A binder for this site on an Ead/Ea22-like family protein from Bacillaceae faces a mixed chemical surface. Leucine, valine and methionine side chains lie along helices, with charged and polar groups close beside them. The problem is to cover the greasy part without leaving those groups short of water or a partner. All the structures here are computed, and every binding outcome is a prediction drawn from them, not a measurement.

The target sequence is: MSEIKKVTLTKEQAAAIERAKERKETHRIVLAAAEKPSGWHNGIYVPLNELSLEKLMSALVNGYEIEATPEEKVRKYYDEIKEMYERYEYDIDDGVLTGVRKTLDLLDIKIEGVNA

The starting design, a 78-residue minibinder, is: MTFAEMYKKLIENFGELAKAARKARNNPAALRKIEKRAERALRVLIKIKRMQENGASIEEIQALFNEYEELEEEEEEQ

Predicted complex (target, then binder):
Amino acid sequence: MSEIKKVTLTKEQAAAIERAKERKETHRIVLAAAEKPSGWHNGIYVPLNELSLEKLMSALVNGYEIEATPEEKVRKYYDEIKEMYERYEYDIDDGVLTGVRKTLDLLDIKIEGVNA
Amino acid sequence: MTFAEMYKKLIENFGELAKAARKARNNPAALRKIEKRAERALRVLIKIKRMQENGASIEEIQALFNEYEELEEEEEEQ
């Protein structure tokens, strides 16, 4: 019940909403959400099947934020610690940066700006 | 009426329009009218929400909602 917080959508859900706005058919995706359990069987609107009417309406009325991927979350965290280290030069922050890079290497995960 | 009550009524109208669209699925003219009504309801809902966020009075919001209901009555008679 957060009236001031934007809902979080996947990238695919956001793309579907923007396509509906471009096509001037946002009313169609609202009607589909109101007619549960019906949903889209194929096409760009399929990701909207997971949204409740309330969440879809909130996205249309209040806007939305796009959910960060796990890799984006790690990069953001790394960048925050890097900024702190560059500013204050605490050894623990350098240890965190090194630990993140080593963990990603061990998992064979490449993240631009962190360990790639 | 309160903003919450107007909001709820608009949401319920979407449900009724969805039921009507399902019943009219083989009637393109009826479907077009239902989609037009749904588009108007959505625009009203968005505008009322924005008015509330911008500090509009309940009287101003009620006036817009009443105008919408008058238009709906006209459409239902057609």

Residues belong to the binder unless labelled as the target's. From helix 1, I11 and F14 cover target V30, L53 and M57, while A18 and R22 meet target E35. From helix 2, E35 pairs with target R28, and A38, E39, L42 and K49 follow a strip from target L31 to V61. Each step modifies the working design, meaning the best one so far.

We begin with E39F on helix 2, which makes the predicted interaction far weaker than the starting design's. The glutamate rests against target H27; with phenylalanine there, the binder has no reliable placement. A large nonpolar ring may be a poor substitute for an acid beside this histidine. E39 stays.

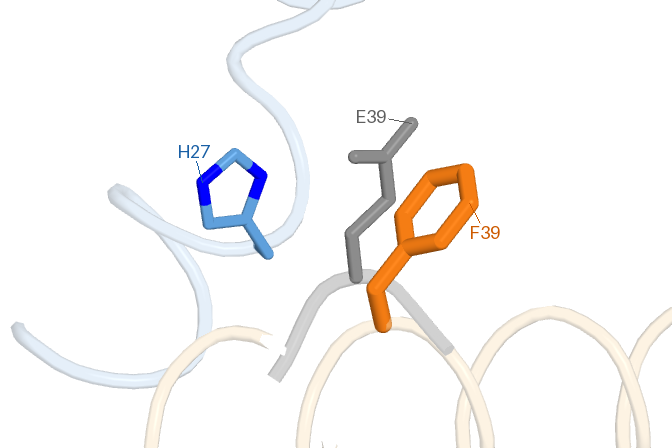
E39F is shown beside target H27, with the old side chain gray, the new one orange and the target's residues blue. In every panel, a dashed line is a polar contact in that particular model; the text goes by what most predictions agree on, which may be fewer bonds.

The way I see it, combining Y7W, A18R, A38Y and I46M is a large loss for predicted binding. Beforehand, A18 sits against target A34 and E35, and A38 against target L31, while Y7 and I46 only graze the surface. Afterwards no convincing complex forms. Crowding at the alanines is plausible, but no single swap can be blamed, and all are dropped.

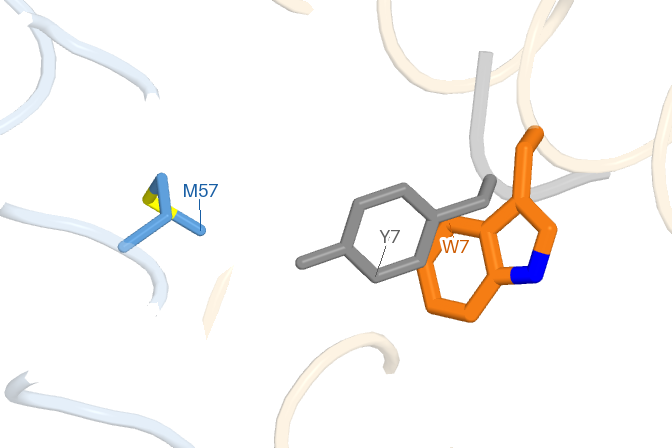
Y7W is shown near target M57, with the variant laid onto the earlier design's pose.

Next comes A38Y alone, and the result is predicted to be a far looser binder than the working design. Replacing the methyl group that meets target L31 is enough to leave the binding mode uncertain. I infer that helix 2 lies too close here to admit a ring, and A38 stays.

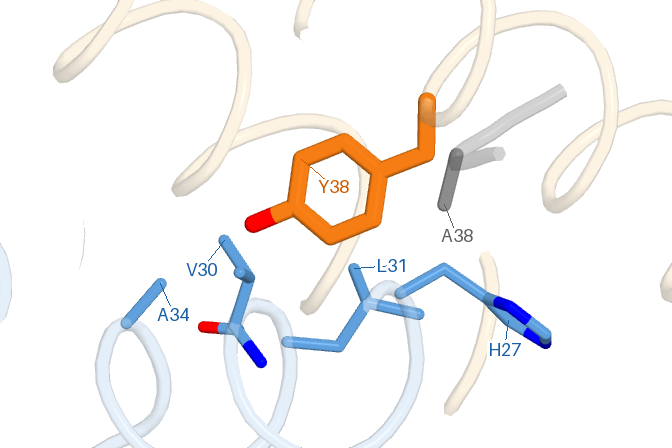
A38Y is shown among target H27, V30, L31 and A34.

Relative to the working design, L10F on helix 1 makes the modelled interaction stronger. Neither side chain holds a lasting contact with the target, so the contacts do not explain the gain, though packing within the binder might. F10 is carried forward.

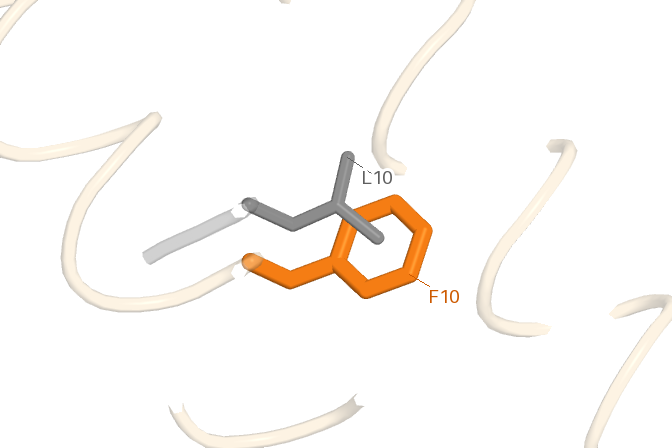
L10F is shown with no target residue close enough to draw.

I read E39D as a non-event for predicted binding. The shorter acid still meets target H27, and L42 picks up target V30. Set beside E39F, this suggests that position 39 tolerates a shorter reach better than an aromatic ring. A tie leaves the working design unchanged.

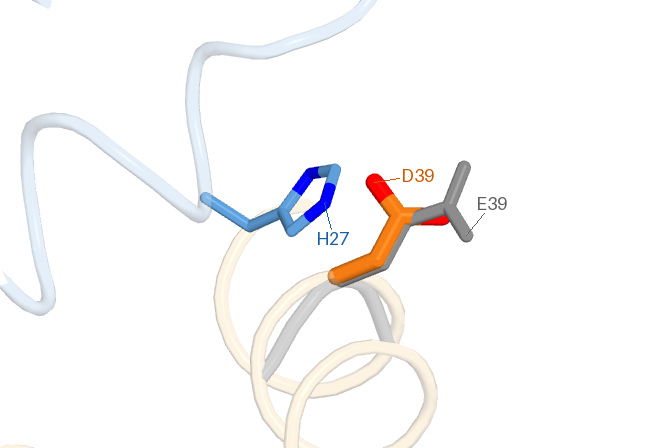
E39D is shown next to target H27.

Now take I11M, E35K, E39D and K49S together, which give a looser binder in the prediction. Methionine keeps isoleucine's contacts with target L53, E54 and M57, and D39 stays on target H27. However, K35 forfeits the salt bridge to target R28, and S49 gives up lysine's packing on target V61 and hydrogen bond to target N62. Either loss could matter, and the set is discarded.

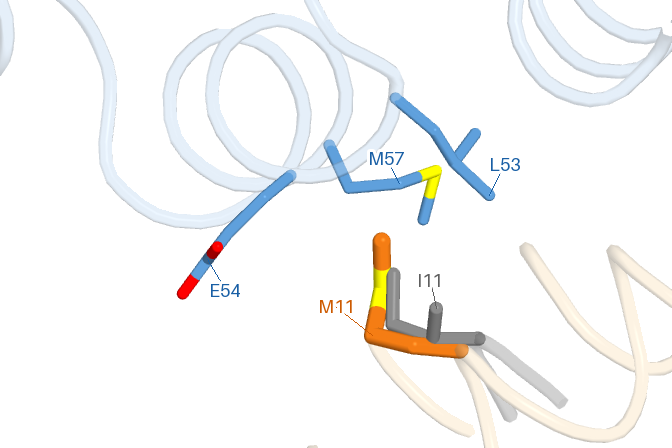
I11M is shown with target L53, E54 and M57.

Compared with the working design, Y7F, L17I, R22I and K49L make the computed interaction far weaker. L17 only brushes target L31, but the other swaps remove polar links: Y7 to the backbone of target E54 and S58, R22 to target E35, and K49 to target N62. Losing these together may be too costly, although the variant cannot be placed well enough to tell. None is kept.

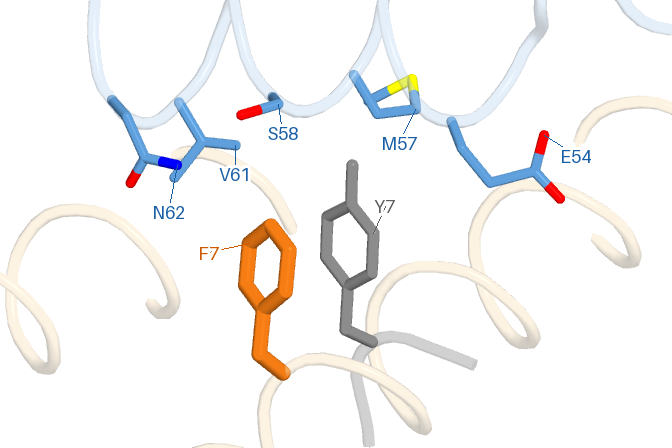
Y7F is shown with target E54, M57, S58, V61 and N62.

The step combining Y7Q, I11M, K49M and R50Y amounts to a large predicted loss. Q7 lets go of the target backbone and target M57, M11 slips off target E54, and M49 keeps target V61 but cannot donate lysine's hydrogen bond. Position 50 holds no contact either way. L42 gains target V30, yet the interface seems thinner overall, and the working design stands.

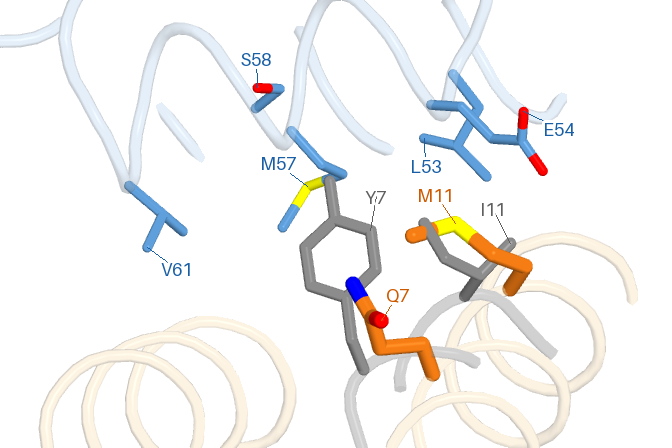
I11M and Y7Q are shown with target L53, E54, M57, S58 and V61.

With L17D, A18I, A38S and I46Y under evaluation, the binder is expected to be far looser. The alanines originally fit against target L31, A34 and E35, with L17 and I46 at the fringe; the variant finds no dependable orientation. Added bulk at 18 or a charge near target L31 could be responsible. These swaps are also left behind.

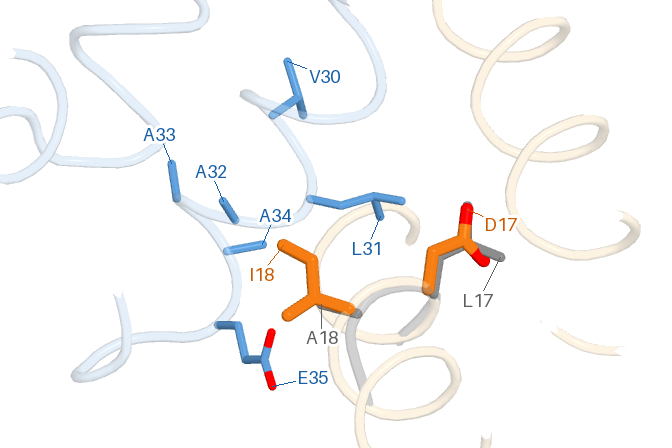
A18I and L17D are shown along target V30 to E35, with the variant laid onto the earlier design's pose.

Against the working design, R22A on helix 1 makes the predicted interaction neither stronger nor weaker. The salt bridge to target E35 disappears, and alanine scarcely reaches that residue. Exposed ion pairs often earn little because water already solvates both charges, which may be the case here. R22 stays.

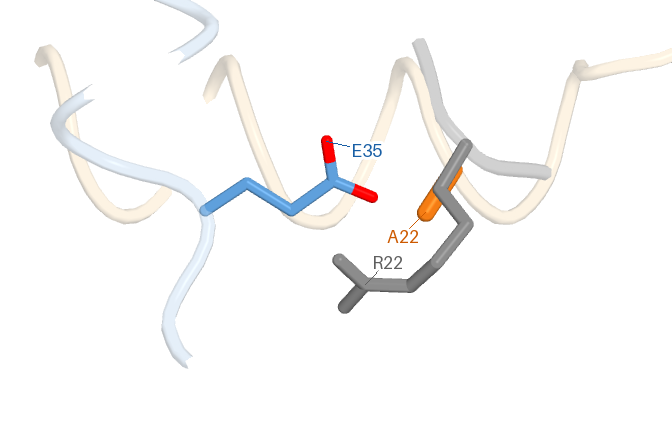
R22A is shown beside target E35.

As I see it, L45H on helix 2 is a large loss for modelled binding. Leucine lies against target V61, while histidine touches both target V61 and M57. Touching more need not help: a polar ring probably pays to shed its water and gets no hydrogen bond back from these greasy side chains. L45 stays.

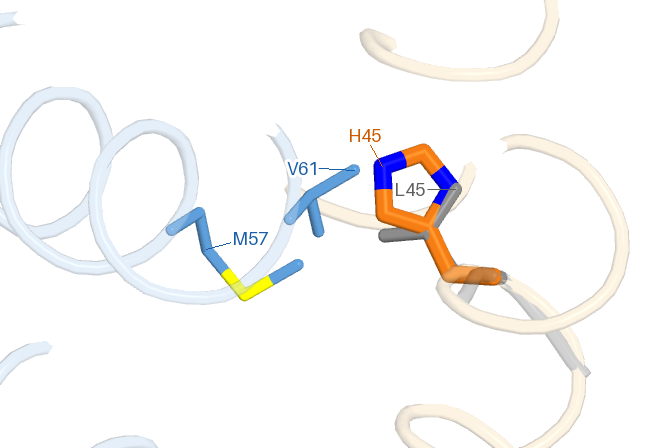
L45H is shown with target M57 and V61.

The next swap is A18G on helix 1, and the result is a tighter predicted binder. Alanine presses on target A34 and E35, whereas glycine only skims them. Meanwhile F14 gains target L53, A21 gains target E35 and I34 gains target L31, though R22 loses its salt bridge. Removing a methyl group seems to let the binder settle differently, outweighing glycine's usual cost in a helix. G18 joins F10 in the working design.

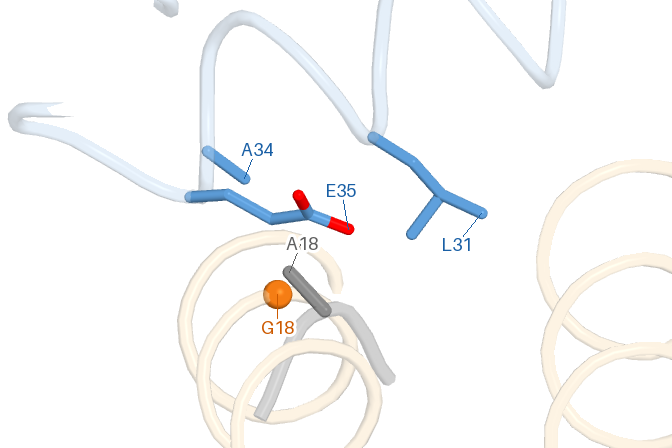
A18G is shown with target L31, A34 and E35.

Relative to this new working design, E35K on helix 2 makes the computed interaction far weaker. The binder's glutamate forms a salt bridge with target R28, while lysine merely brushes target H27 and L31. The likely cause is that attraction has become repulsion, a harsher change than simply deleting a charge as R22A does. E35 stays.

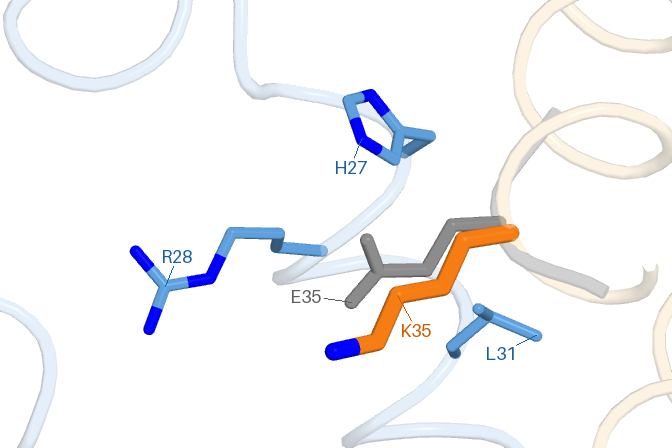
The binder's E35K is shown with target H27, R28 and L31.

I count I34V on helix 2 as a non-event for predicted binding. Both branched side chains reach target L31, so isoleucine's extra carbon appears dispensable. The working design keeps I34.

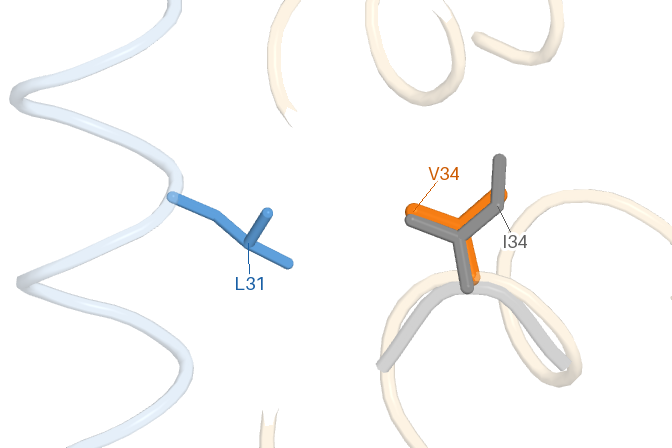
I34V is shown beside target L31.

When I11V is evaluated, the binder is predicted to be about as tight as the working design. Valine holds target M57 but releases target E54, and L42 loses target M57. Those contacts seem to matter little, and the swap is not adopted at this step.

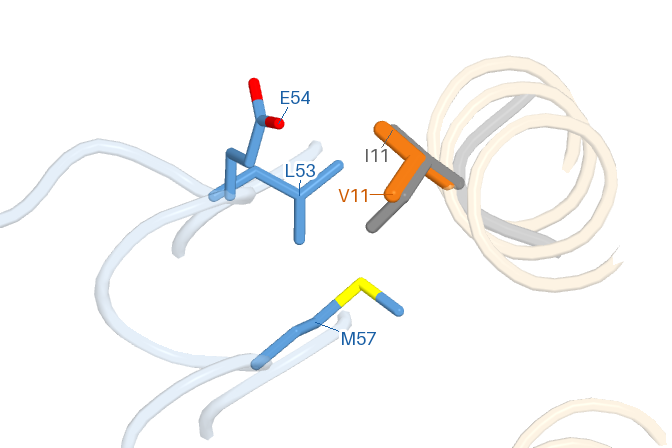
I11V is shown with target L53, E54 and M57.

Together, Y7V, F14L, R22V and L42N make the modelled interaction far weaker. In the working design, F14 spans target V30, L53 and M57, L42 meets target T26 and M57, and Y7 and R22 hydrogen-bond to the target backbone. The variant has no trustworthy docking arrangement. Reduced hydrophobic cover is a reasonable suspect, but the effects cannot be separated, and all are dropped.

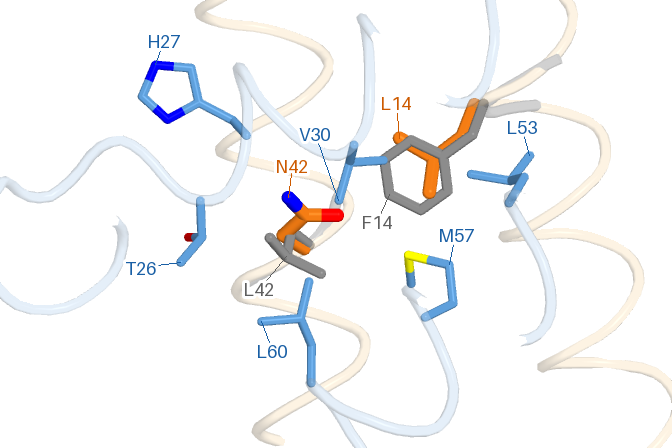
F14L and L42N are shown with target T26, H27, V30, L53, M57 and L60, with the variant laid onto the earlier design's pose.

To my eye, F3N near the start of helix 1 is a loss for predicted binding. Neither residue touches the target consistently in this comparison, so the contacts offer no explanation. F3 stays.

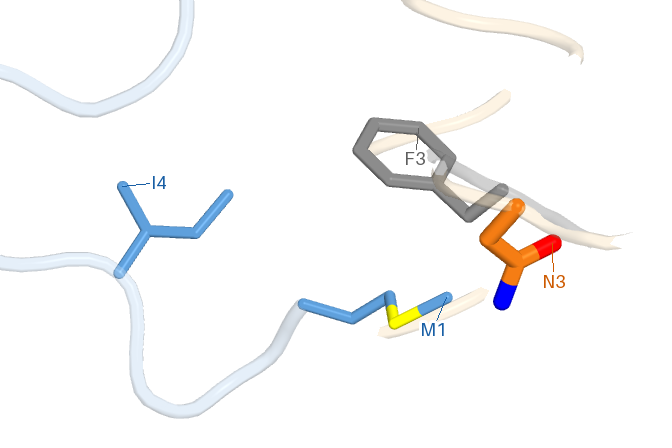
F3N is shown near target M1 and I4.

Now consider Y7F, I11V, R50E and E59A, which yield a tighter binder in the prediction. F7 gives up tyrosine's hydrogen bond to the backbone of target S58 and lies across target M57, S58 and V61. V11 adds target L53 to isoleucine's contacts, and L42 shifts from target M57 to H27. E50 loses arginine's faint touch on target V61, and position 59 on helix 3 has no lasting contact either way. Better nonpolar packing along helix 1 may be the reason, but no swap can take sole credit. All are carried forward.

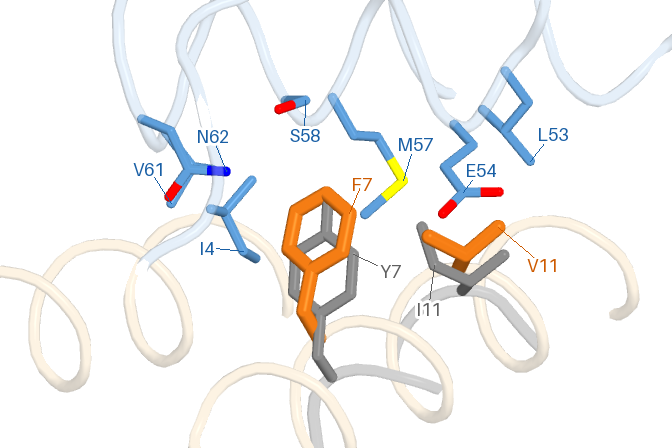
Y7F and I11V are shown with target I4, L53, E54, M57, S58, V61 and N62.

Relative to that working design, I34M, E35D, A38V and L42Q on helix 2 make the predicted interaction far weaker. M34 and V38 both leave target L31, the valine moving to target H27 and V30. D35 trades the salt bridge with target R28 for a hydrogen bond to target H27. Where leucine packed, Q42 hydrogen-bonds to target T26 and the backbone of target H27, and elsewhere K49 stops packing against target N62. The new hydrogen bonds apparently fail to repay the lost packing and charge pairing, and the set is discarded.

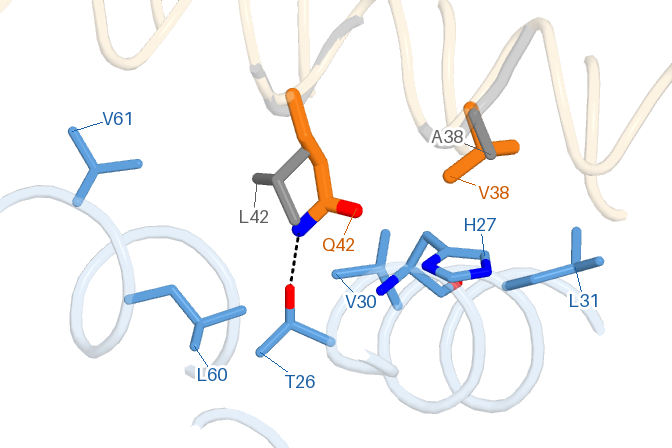
L42Q and A38V are shown with target T26, H27, V30, L31, L60 and V61.

The best design overall carries Y7F, L10F, I11V, A18G, R50E and E59A. It is predicted to bind far better than the start, with a confidently modelled interface.

Its sequence is: MTFAEMFKKFVENFGELGKAARKARNNPAALRKIEKRAERALRVLIKIKEMQENGASIAEIQALFNEYEELEEEEEEQ

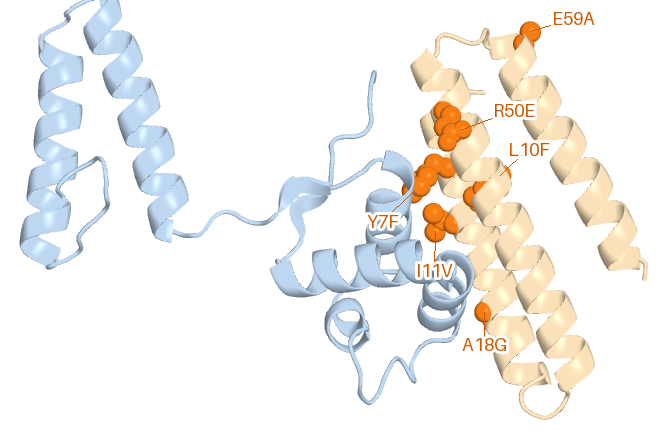
The whole final complex is shown with the target pale blue, the binder pale orange and the side chains that differ from the start as orange spheres.

What does this target want from a binder? The predictions favor nonpolar cover for target V30, L53, M57 and V61, supplied by F7, F14, L45 and valine or isoleucine at 11. Either branched residue at 34 serves target L31, and L42 lies against target T26 and H27. Phenylalanine is also favored at 3, which ends up on target I4, and at 10, for reasons the contacts do not reveal. Where the helices come close, the preference is for very small residues, glycine at 18 and alanine at 38.

Around that core, the predictions favor glutamate at 35 facing target R28 and either acid at 39 beside target H27. The best design also keeps K49 reaching target N62, whereas the salt bridge from 22 appears optional. Avoid an aromatic ring at 38 or 39, a polar ring at 45 and a positive charge at 35, and do not assume that a new hydrogen bond will make up for lost hydrophobic packing.